Mutating a nanobody against a DUF4160 protein

The target was a DUF4160 domain-containing protein from Burkholderiales.

Target sequence: MKPKIAWVILNMPAVLPPFRAWRIVIYPNDHRPPHVHVLGVEEHARFELLCDLARVKLYSQKGFTLQQLRQLAAYLTRHIGQLCQQWENIHG

Starting nanobody, numbered sequentially along the chain: EVQLVESGGGLVQAGGSLRLSCAASGSTDDILYMGWYRQAPGKQRVVVASILEGFPPEYSNSVKGRFTISRDNAKNTVYLQMNSLKPEDTAVYYCWLEDLYGERYWGQGTQVTVSS

This is the structural model for those sequences.
């Protein structure tokens, strides 16, 4: 049986529908503070979930434009309740 | 960095109207949220109205149907139209912006006093 890196990545839980072509995931082995990863083919961003404030903030990114990051942040903020619940379900 | 200046506050009778303005200057390209908070004496600042990029404005329940937030991108200005004012709307009103990195910018505040 051949291990596949793509199989491992594809088994990461997606916590929202993709935004355009970008997957939104919470890794089960990540550390606090609460955050999500946004993954594209060439792109990666991490947004911290400020659950007490119902906000997100950009922690790090590669490959996104400023406009794309604003659109991502707005999408994540719109769903912050769901994201915070899923973080707690996974890490709580 | 972003600087905010509010104007348009004052004294008004109950049932009256005011329009607040907030002029933003500086680097506004990474702004995600904009809106208005208010703070009554001895209370915490609470949200009144906000605009999240790409979504319709949102309002607190206490002001829905009476207040309207709007934006003029050409002037880099956010407005709050306040109609049917009540004494309970008396507060210092603050313009507020938040960027992608969680940095918040506040204006100096403008007093609104609604007399009965």
């Amino acid at each position: 049986m051949k291990p596949k890196i793509a199989w491992v990545i594809l088994n990461m839980p997606a916590v929202l529908p993709p935004f355009r072509a970008w997957r939104i995931v919470i890794y089960p082995n990540d550390h606090r503070p609460p955050h999500v990863h946004v993954l594209g083919v060439e792109e990666h961003a991490r947004f911290e979930l400020l659950c007490d404030l119902a906000r997100v903030k950009l922690y790090s990114q590669k490959g996104f434009t400023l406009q794309q990051l604003r659109q991502l942040a707005a999408y994540l903020t719109r769903h912050i309740g769901q994201l915070c619940q899923q973080w707690e379900n996974i890490h709580g | 960095e972003v600087q905010l200046v509010e104007s348009g506050g004052g004294l008004v009778q109950a049932g009256g109207s005011l329009r607040l303005s907030c002029a933003a200057s500086g680097s506004t390209d990474d702004i995600l949220y904009m809106g208005w908070y208010r703070q009554a004496p001895g209370k915490q600042r609470v949200v009144v109205a906000s605009i999240l990029e790409g979504f319709p404005p949102e309002y607190s329940n206490s002001v829905k149907g009476r207040f309207t937030i709007s934006r003029d991108n050409a002037k880099n200005t956010v407005y709050l139209q306040m109609n049917s004012l009540k004494p309970e709307d008396t507060a210092v009103y603050y313009c507020w912006l938040e960027d992608l990195y969680g940095e918040r910018y506040w204006g100096q505040g403008t007093q609104v006093t609604v007399s009965s």

Every structure and outcome described here was computed rather than measured.

The first design carried L100W, in CDR3, and scored far below the starting nanobody. The binder's Leu100 had formed a backbone-to-backbone hydrogen bond with Leu58, on a target strand, while its side chain lay against the target's helical Leu69 and Arg70. With tryptophan, the complex could not be modelled reliably. The large indole may not have fitted between strand and helix, so the starting sequence remained the current lead.

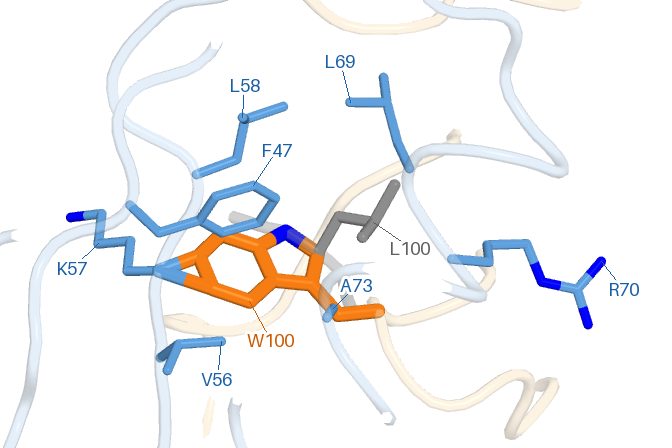
L100W near the target's Leu58, Leu69 and Arg70, with the old side chain in gray, the new one in orange and target residues in blue. In every panel, a dashed line is a polar contact in that particular model; the text follows the consensus of the predictions, so the two can differ.

The next design combined L32F in CDR1 with Y101F in CDR3 and scored above the current lead. The binder's Phe32 touched the target's Ala73 and Ala74, as leucine had, but no longer reached Arg70. Binder residue 101 stayed against the target's Leu58 without its hydroxyl. Elsewhere in the binder, Phe55 gained contact with the target's Thr77, Leu52 left Ala74 and Thr77, and Glu58 lost its salt bridge to Arg78. Phenylalanine plausibly suited both nonpolar surfaces, though neither mutation could be credited alone. Both were carried forward.

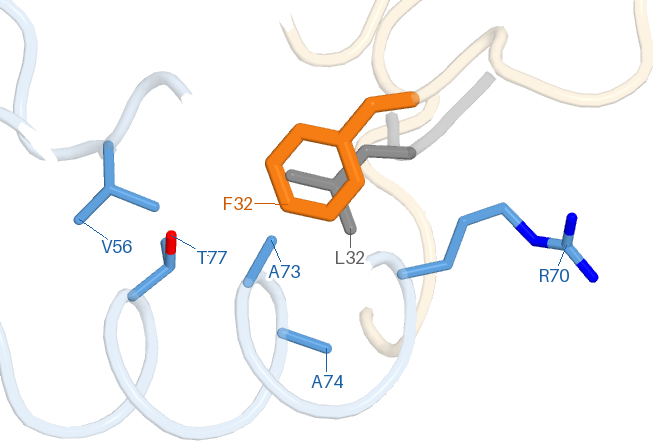
L32F beside the target's Arg70, Ala73, Ala74 and Thr77.

L100R was predicted to be very harmful and was dropped. No dependable pose preserved the contacts that the binder's Leu100 had made with the target's Leu58, Leu69 and Arg70. Arginine would have brought a long, positive side chain into a partly greasy site beside another arginine, a likely mismatch in both shape and charge.

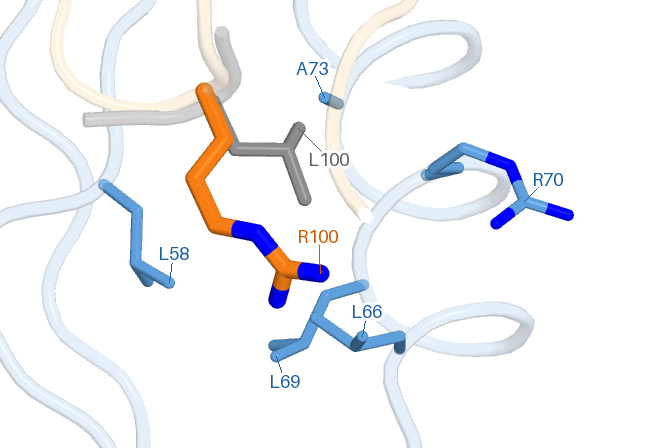
L100R laid onto the earlier design's pose, near the target's Leu58, Leu69 and Arg70.

D29N, in CDR1, scored about level with the current lead. The binder's Asn29 kept the backbone hydrogen bond to the target's Arg70 and added a contact with Leu66. A bond made through the backbone can survive a side-chain swap, which may be why losing the negative charge mattered little. Asp29 was retained.

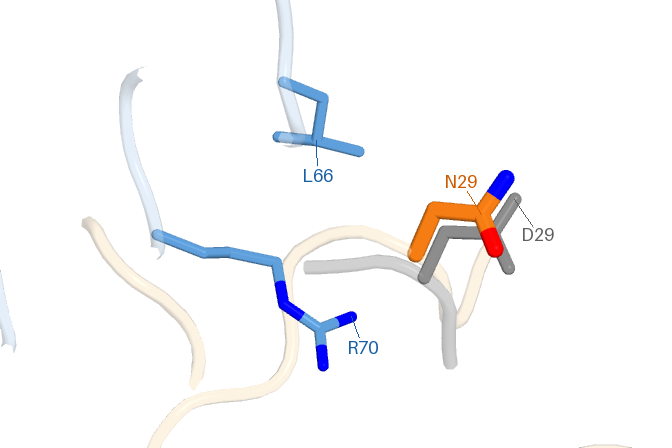
D29N with the target's Leu66 and Arg70.

A design with F55W in CDR2 and both L100Q and R104Q in CDR3 was far inferior by the score. In the current lead, the binder's Phe55 rested on the target's Thr77 and Arg78, Leu100 bridged strand and helix, and Arg104 sat close to the like charge of the target's Arg55. The variant had no trustworthy pose and was discarded. Replacing Leu100 was a reasonable suspect given the earlier designs, but the effects could not be separated.

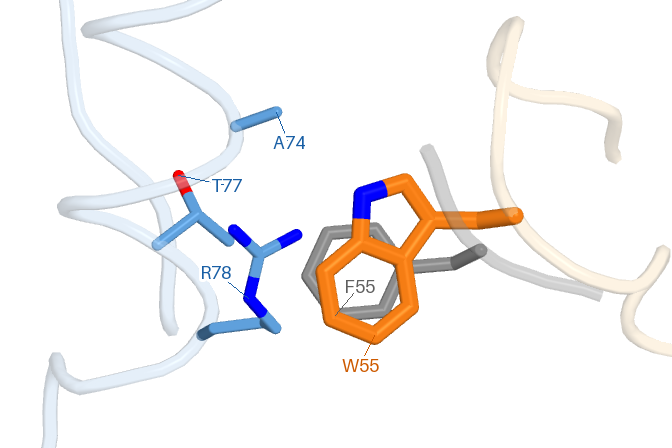
F55W laid onto the earlier design's pose, beside the target's Ala74, Thr77 and Arg78.

L100Y scored far below the current lead, and its placement on the target was uncertain. Tyrosine offered a broad ring and a hydroxyl where the binder's leucine had nestled against the target's Leu69 and Arg70. Since aromatic and charged replacements had both fared badly, the site appeared to prefer a moderately sized aliphatic side chain. Leu100 stayed.

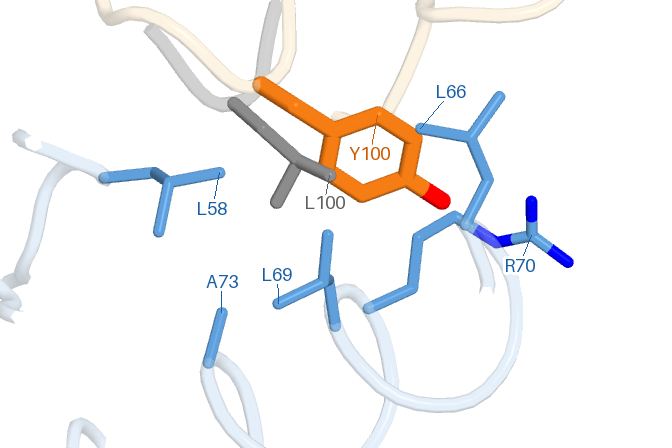
L100Y laid onto the earlier design's pose, near the target's Leu58, Leu69 and Arg70.

F55G was predicted to be strongly harmful and was not kept. It removed the binder ring that had covered the target's Thr77 and Arg78, and no reliable complex emerged. Glycine both strips away a side chain and loosens the backbone, but without a pose it was unclear whether either effect was responsible.

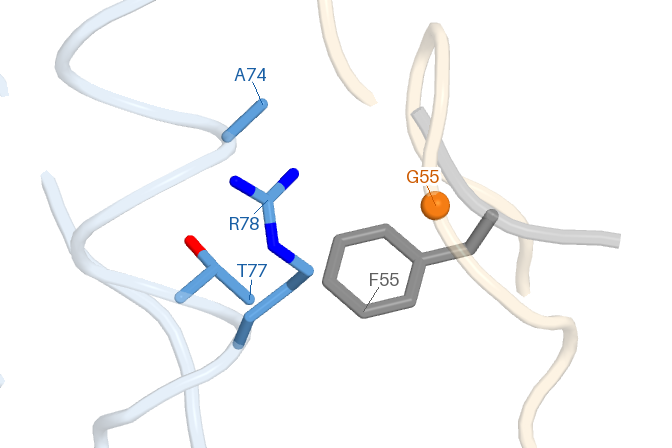
F55G beside the target's Ala74, Thr77 and Arg78.

F55I also scored far below the current lead, which stayed unchanged. Isoleucine kept binder position 55 hydrophobic, yet gave no convincing arrangement against the target's Thr77 and Arg78. Its branch next to the backbone may have sat awkwardly in the loop. Hydrophobicity alone was evidently not enough here.

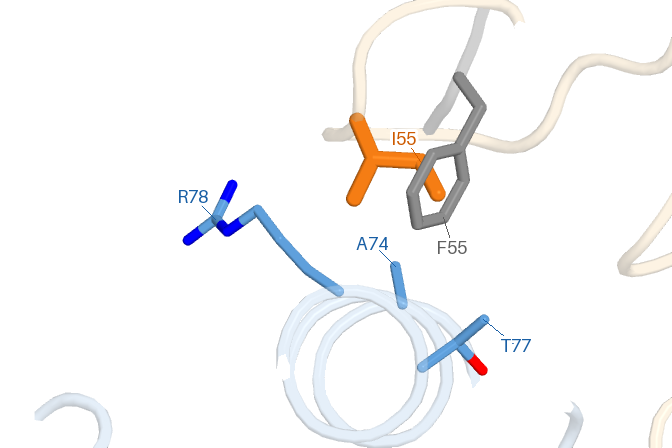
F55I beside the target's Ala74, Thr77 and Arg78.

F32G was far inferior by the score and was set aside. The binder's Phe32 had lain over the target's Ala73 and Ala74, and without it the nanobody could not be placed with confidence. Alanines leave a low, nonpolar patch on a helix, and the binder probably needed a sizeable side chain to cover it.

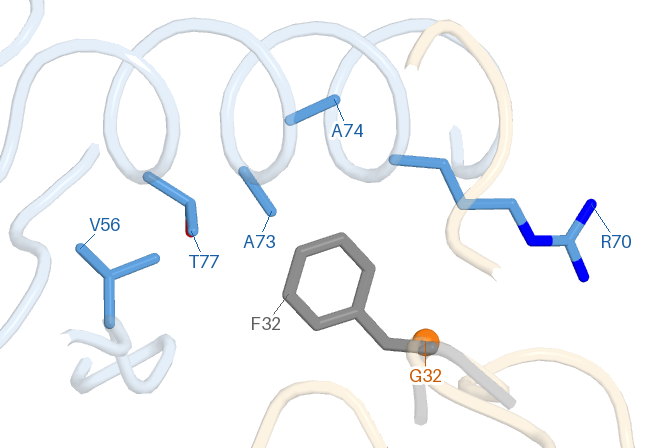
F32G facing the target's Ala73, Ala74 and Thr77.

E98R, in CDR3, scored below the current lead. The binder's Glu98 had formed a salt bridge with the target's Arg55, whereas Arg98 pressed a like charge against it. The interface also shifted: the binder's Asp29 reached the target's Leu66, Phe32 reached Arg70 and Tyr33 moved from Arg55 to Thr77, while the binder's Phe55 left Thr77. Repulsion was the likeliest cause of the decline, and the mutation was dropped.

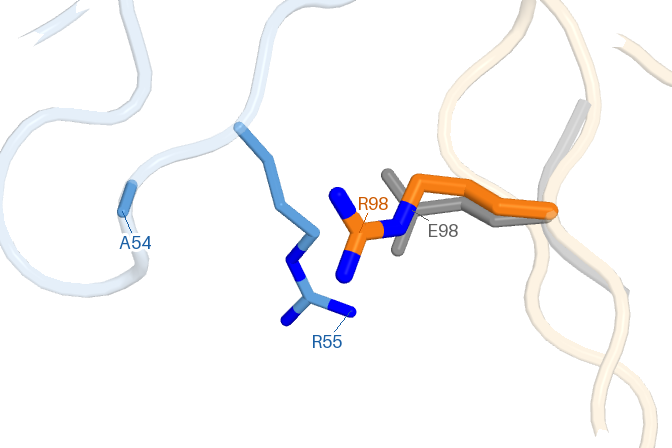
E98R near the target's Ala54 and Arg55, with the old binder laid onto the new pose.

F55S was predicted to be helpful and entered the current lead. In place of the ring's contacts with the target's Thr77 and Arg78, the binder's Ser55 made a hydrogen bond to Arg78. The binder's Leu52 returned to the target's Ala74 and Thr77, and Phe32 touched Arg70, although Tyr33 lost contact with the target's Arg55. A small polar residue may have let its neighbors settle onto the helix. Size could not be the whole explanation, because glycine had scored so poorly in the same background.

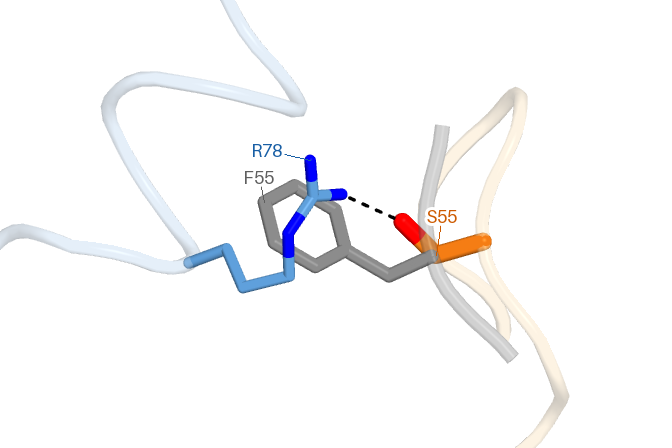
F55S beside the target's Arg78, with the old binder laid onto the new pose.

G102Q, in CDR3, scored far below the current lead and was rejected. The binder's Gly102 had made a backbone hydrogen bond to the target's Arg55, which brought the loop close to the strand. Glutamine yielded no dependable pose, perhaps because its long side chain lacked room there.

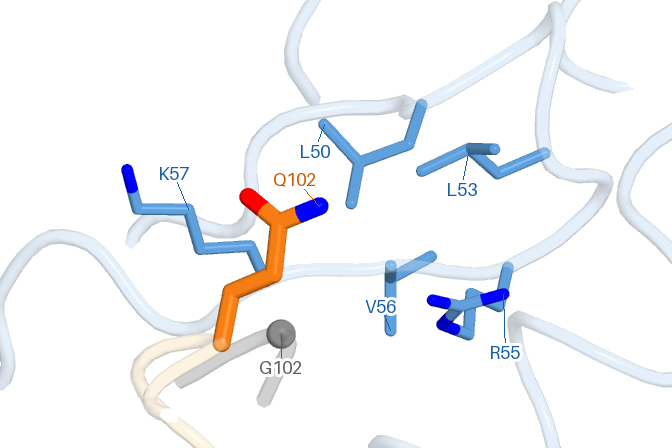
G102Q near the target's Leu50, Arg55, Val56 and Lys57.

The following design, with I31W in CDR1 and E53Q and S55Q in CDR2, was far inferior by the score. The binder's Ile31 had only grazed the target's Arg70, Glu53 had lain against Arg70 and Gln71 with a salt bridge to the former, and Ser55 had bonded to Arg78. The variant's binding mode was unresolved. Added bulk or the lost negative charge could have been responsible, and none of these mutations was kept.

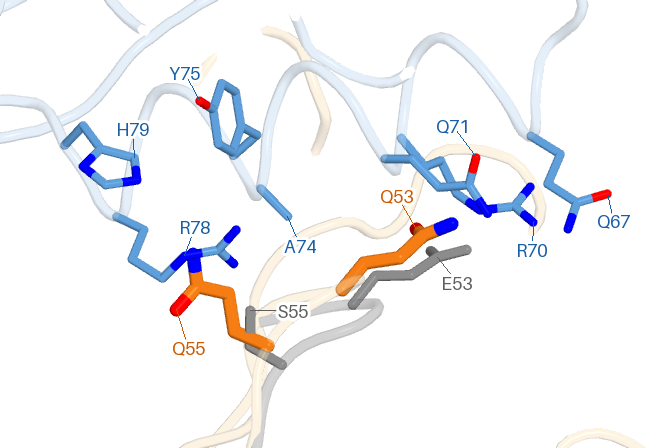
E53Q and S55Q laid onto the earlier design's pose, near the target's Arg70, Gln71 and Arg78.

E53T on its own was predicted to be very harmful, and left no reliable model of the complex. Threonine is short and neutral, so it could not reproduce the salt bridge from the binder's Glu53 to the target's Arg70, and would have had less reach toward Gln71. This suggested that the glutamate was an important anchor, and it stayed.

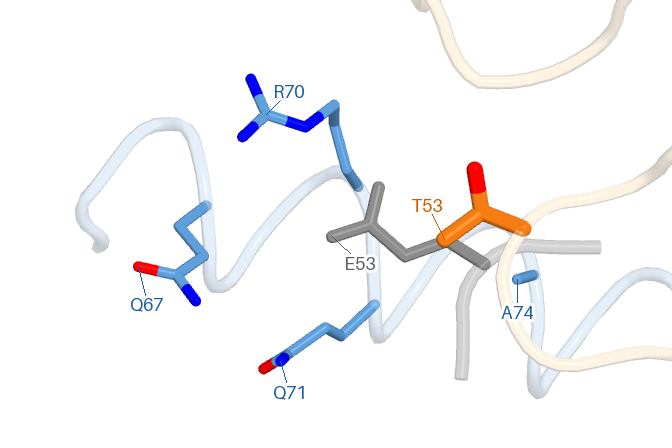
E53T near the target's Gln67, Arg70 and Gln71.

G102A was superior by the score and was carried forward. The binder's Ala102 kept the backbone hydrogen bond to the target's Arg55 and added a contact with Lys57. The binder's Asp29 also met the target's Leu66, and Arg104 came to rest against the target's Arg55. A methyl group apparently fitted where glutamine had not, and it may also have steadied the loop.

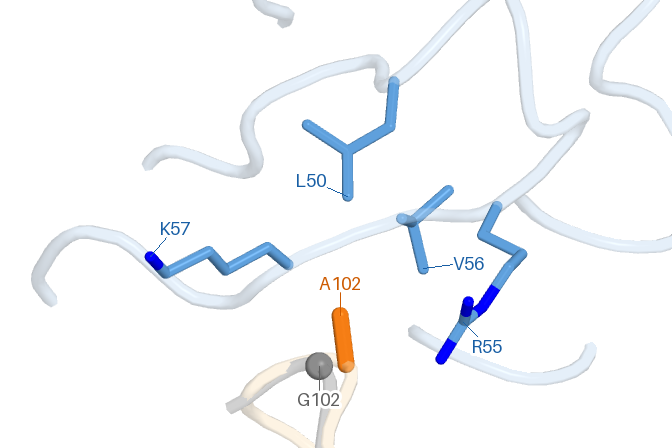
G102A beside the target's Arg55, Val56 and Lys57.

S55G was predicted to be harmless but no improvement, so serine was retained. The binder's Gly55 only brushed the target's Arg78, giving up serine's hydrogen bond and packing, while Glu53 regained contact with the target's Gln71. That hydrogen bond therefore seemed dispensable in this background. The contacts did not explain why glycine was tolerated now after scoring so poorly earlier, a reminder that a mutation's effect can depend on the rest of the sequence.

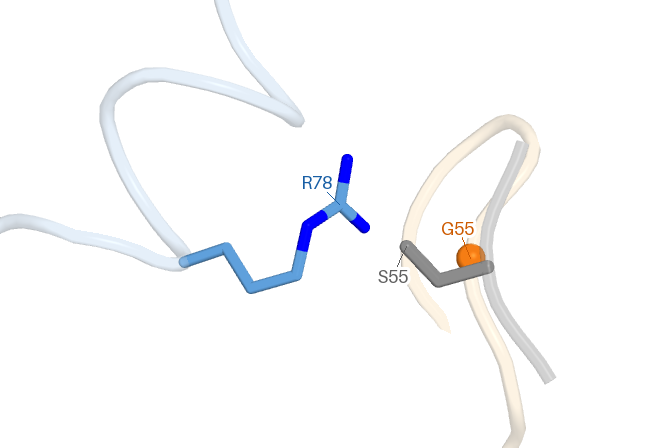
S55G beside the target's Arg78.

A design joining Y33H in CDR1 with E98G and E103N in CDR3 scored above the current lead and replaced it. The binder's His33 only skimmed the target's Thr77, where tyrosine had rested. Gly98 gave up the salt bridge and packing with the target's Arg55, and Asn103 lost the glutamate's faint touch on that residue. The binder's Ala102, meanwhile, gained packing on the target's Arg55. These mostly lost contacts did not explain the gain, and no single mutation could be credited. The result did suggest that E98R had suffered from the arginine it introduced more than from the salt bridge it removed.

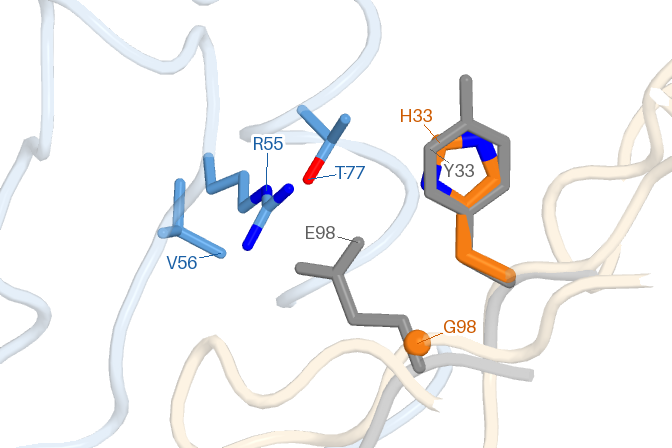
E98G and Y33H near the target's Arg55, Val56 and Thr77.

This last design was the best overall, carrying L32F, Y33H, F55S, E98G, Y101F, G102A and E103N. It scored far above the starting nanobody, and its interface was predicted with confidence.

Final sequence: EVQLVESGGGLVQAGGSLRLSCAASGSTDDIFHMGWYRQAPGKQRVVVASILEGSPPEYSNSVKGRFTISRDNAKNTVYLQMNSLKPEDTAVYYCWLGDLFANRYWGQGTQVTVSS

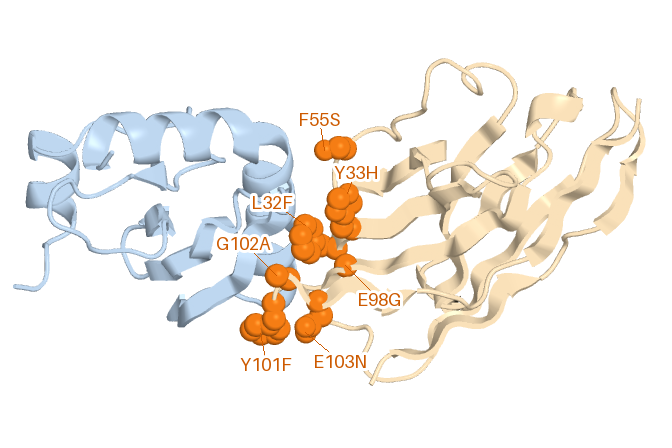
The whole final complex, with the target in pale blue, the binder in pale orange and side chains that differ from the start as orange spheres.

Overall, the predictions favored a binder that spanned the target's helical face and the neighboring strand. On the helical side, they favored a sizeable nonpolar side chain at binder position 32, over the target's Ala73 and Ala74, and glutamate at binder position 53, paired with Arg70. The binder's Leu52 covered the target's Ala74, Thr77 and Arg78, while position 29 bonded to Arg70 through the backbone and accepted aspartate or asparagine. Serine was the most dependable choice at binder position 55, beside the target's Arg78, with glycine tolerated only in a later background.

Along the strand, the predictions favored leucine at binder position 100, bonded through its backbone to the target's Leu58 and tucked against Leu69 and Arg70. An aromatic ring at binder position 101 lay on the target's Leu58, and a small alanine at 102 fitted against the target's Arg55 and Lys57. The salt bridge from binder position 98 was not required in the final combination. The changes to avoid, by these predictions, were aromatic or positive residues at binder position 100, glycine at 32, threonine at 53, isoleucine at 55, arginine at 98 and a long side chain such as glutamine at 102.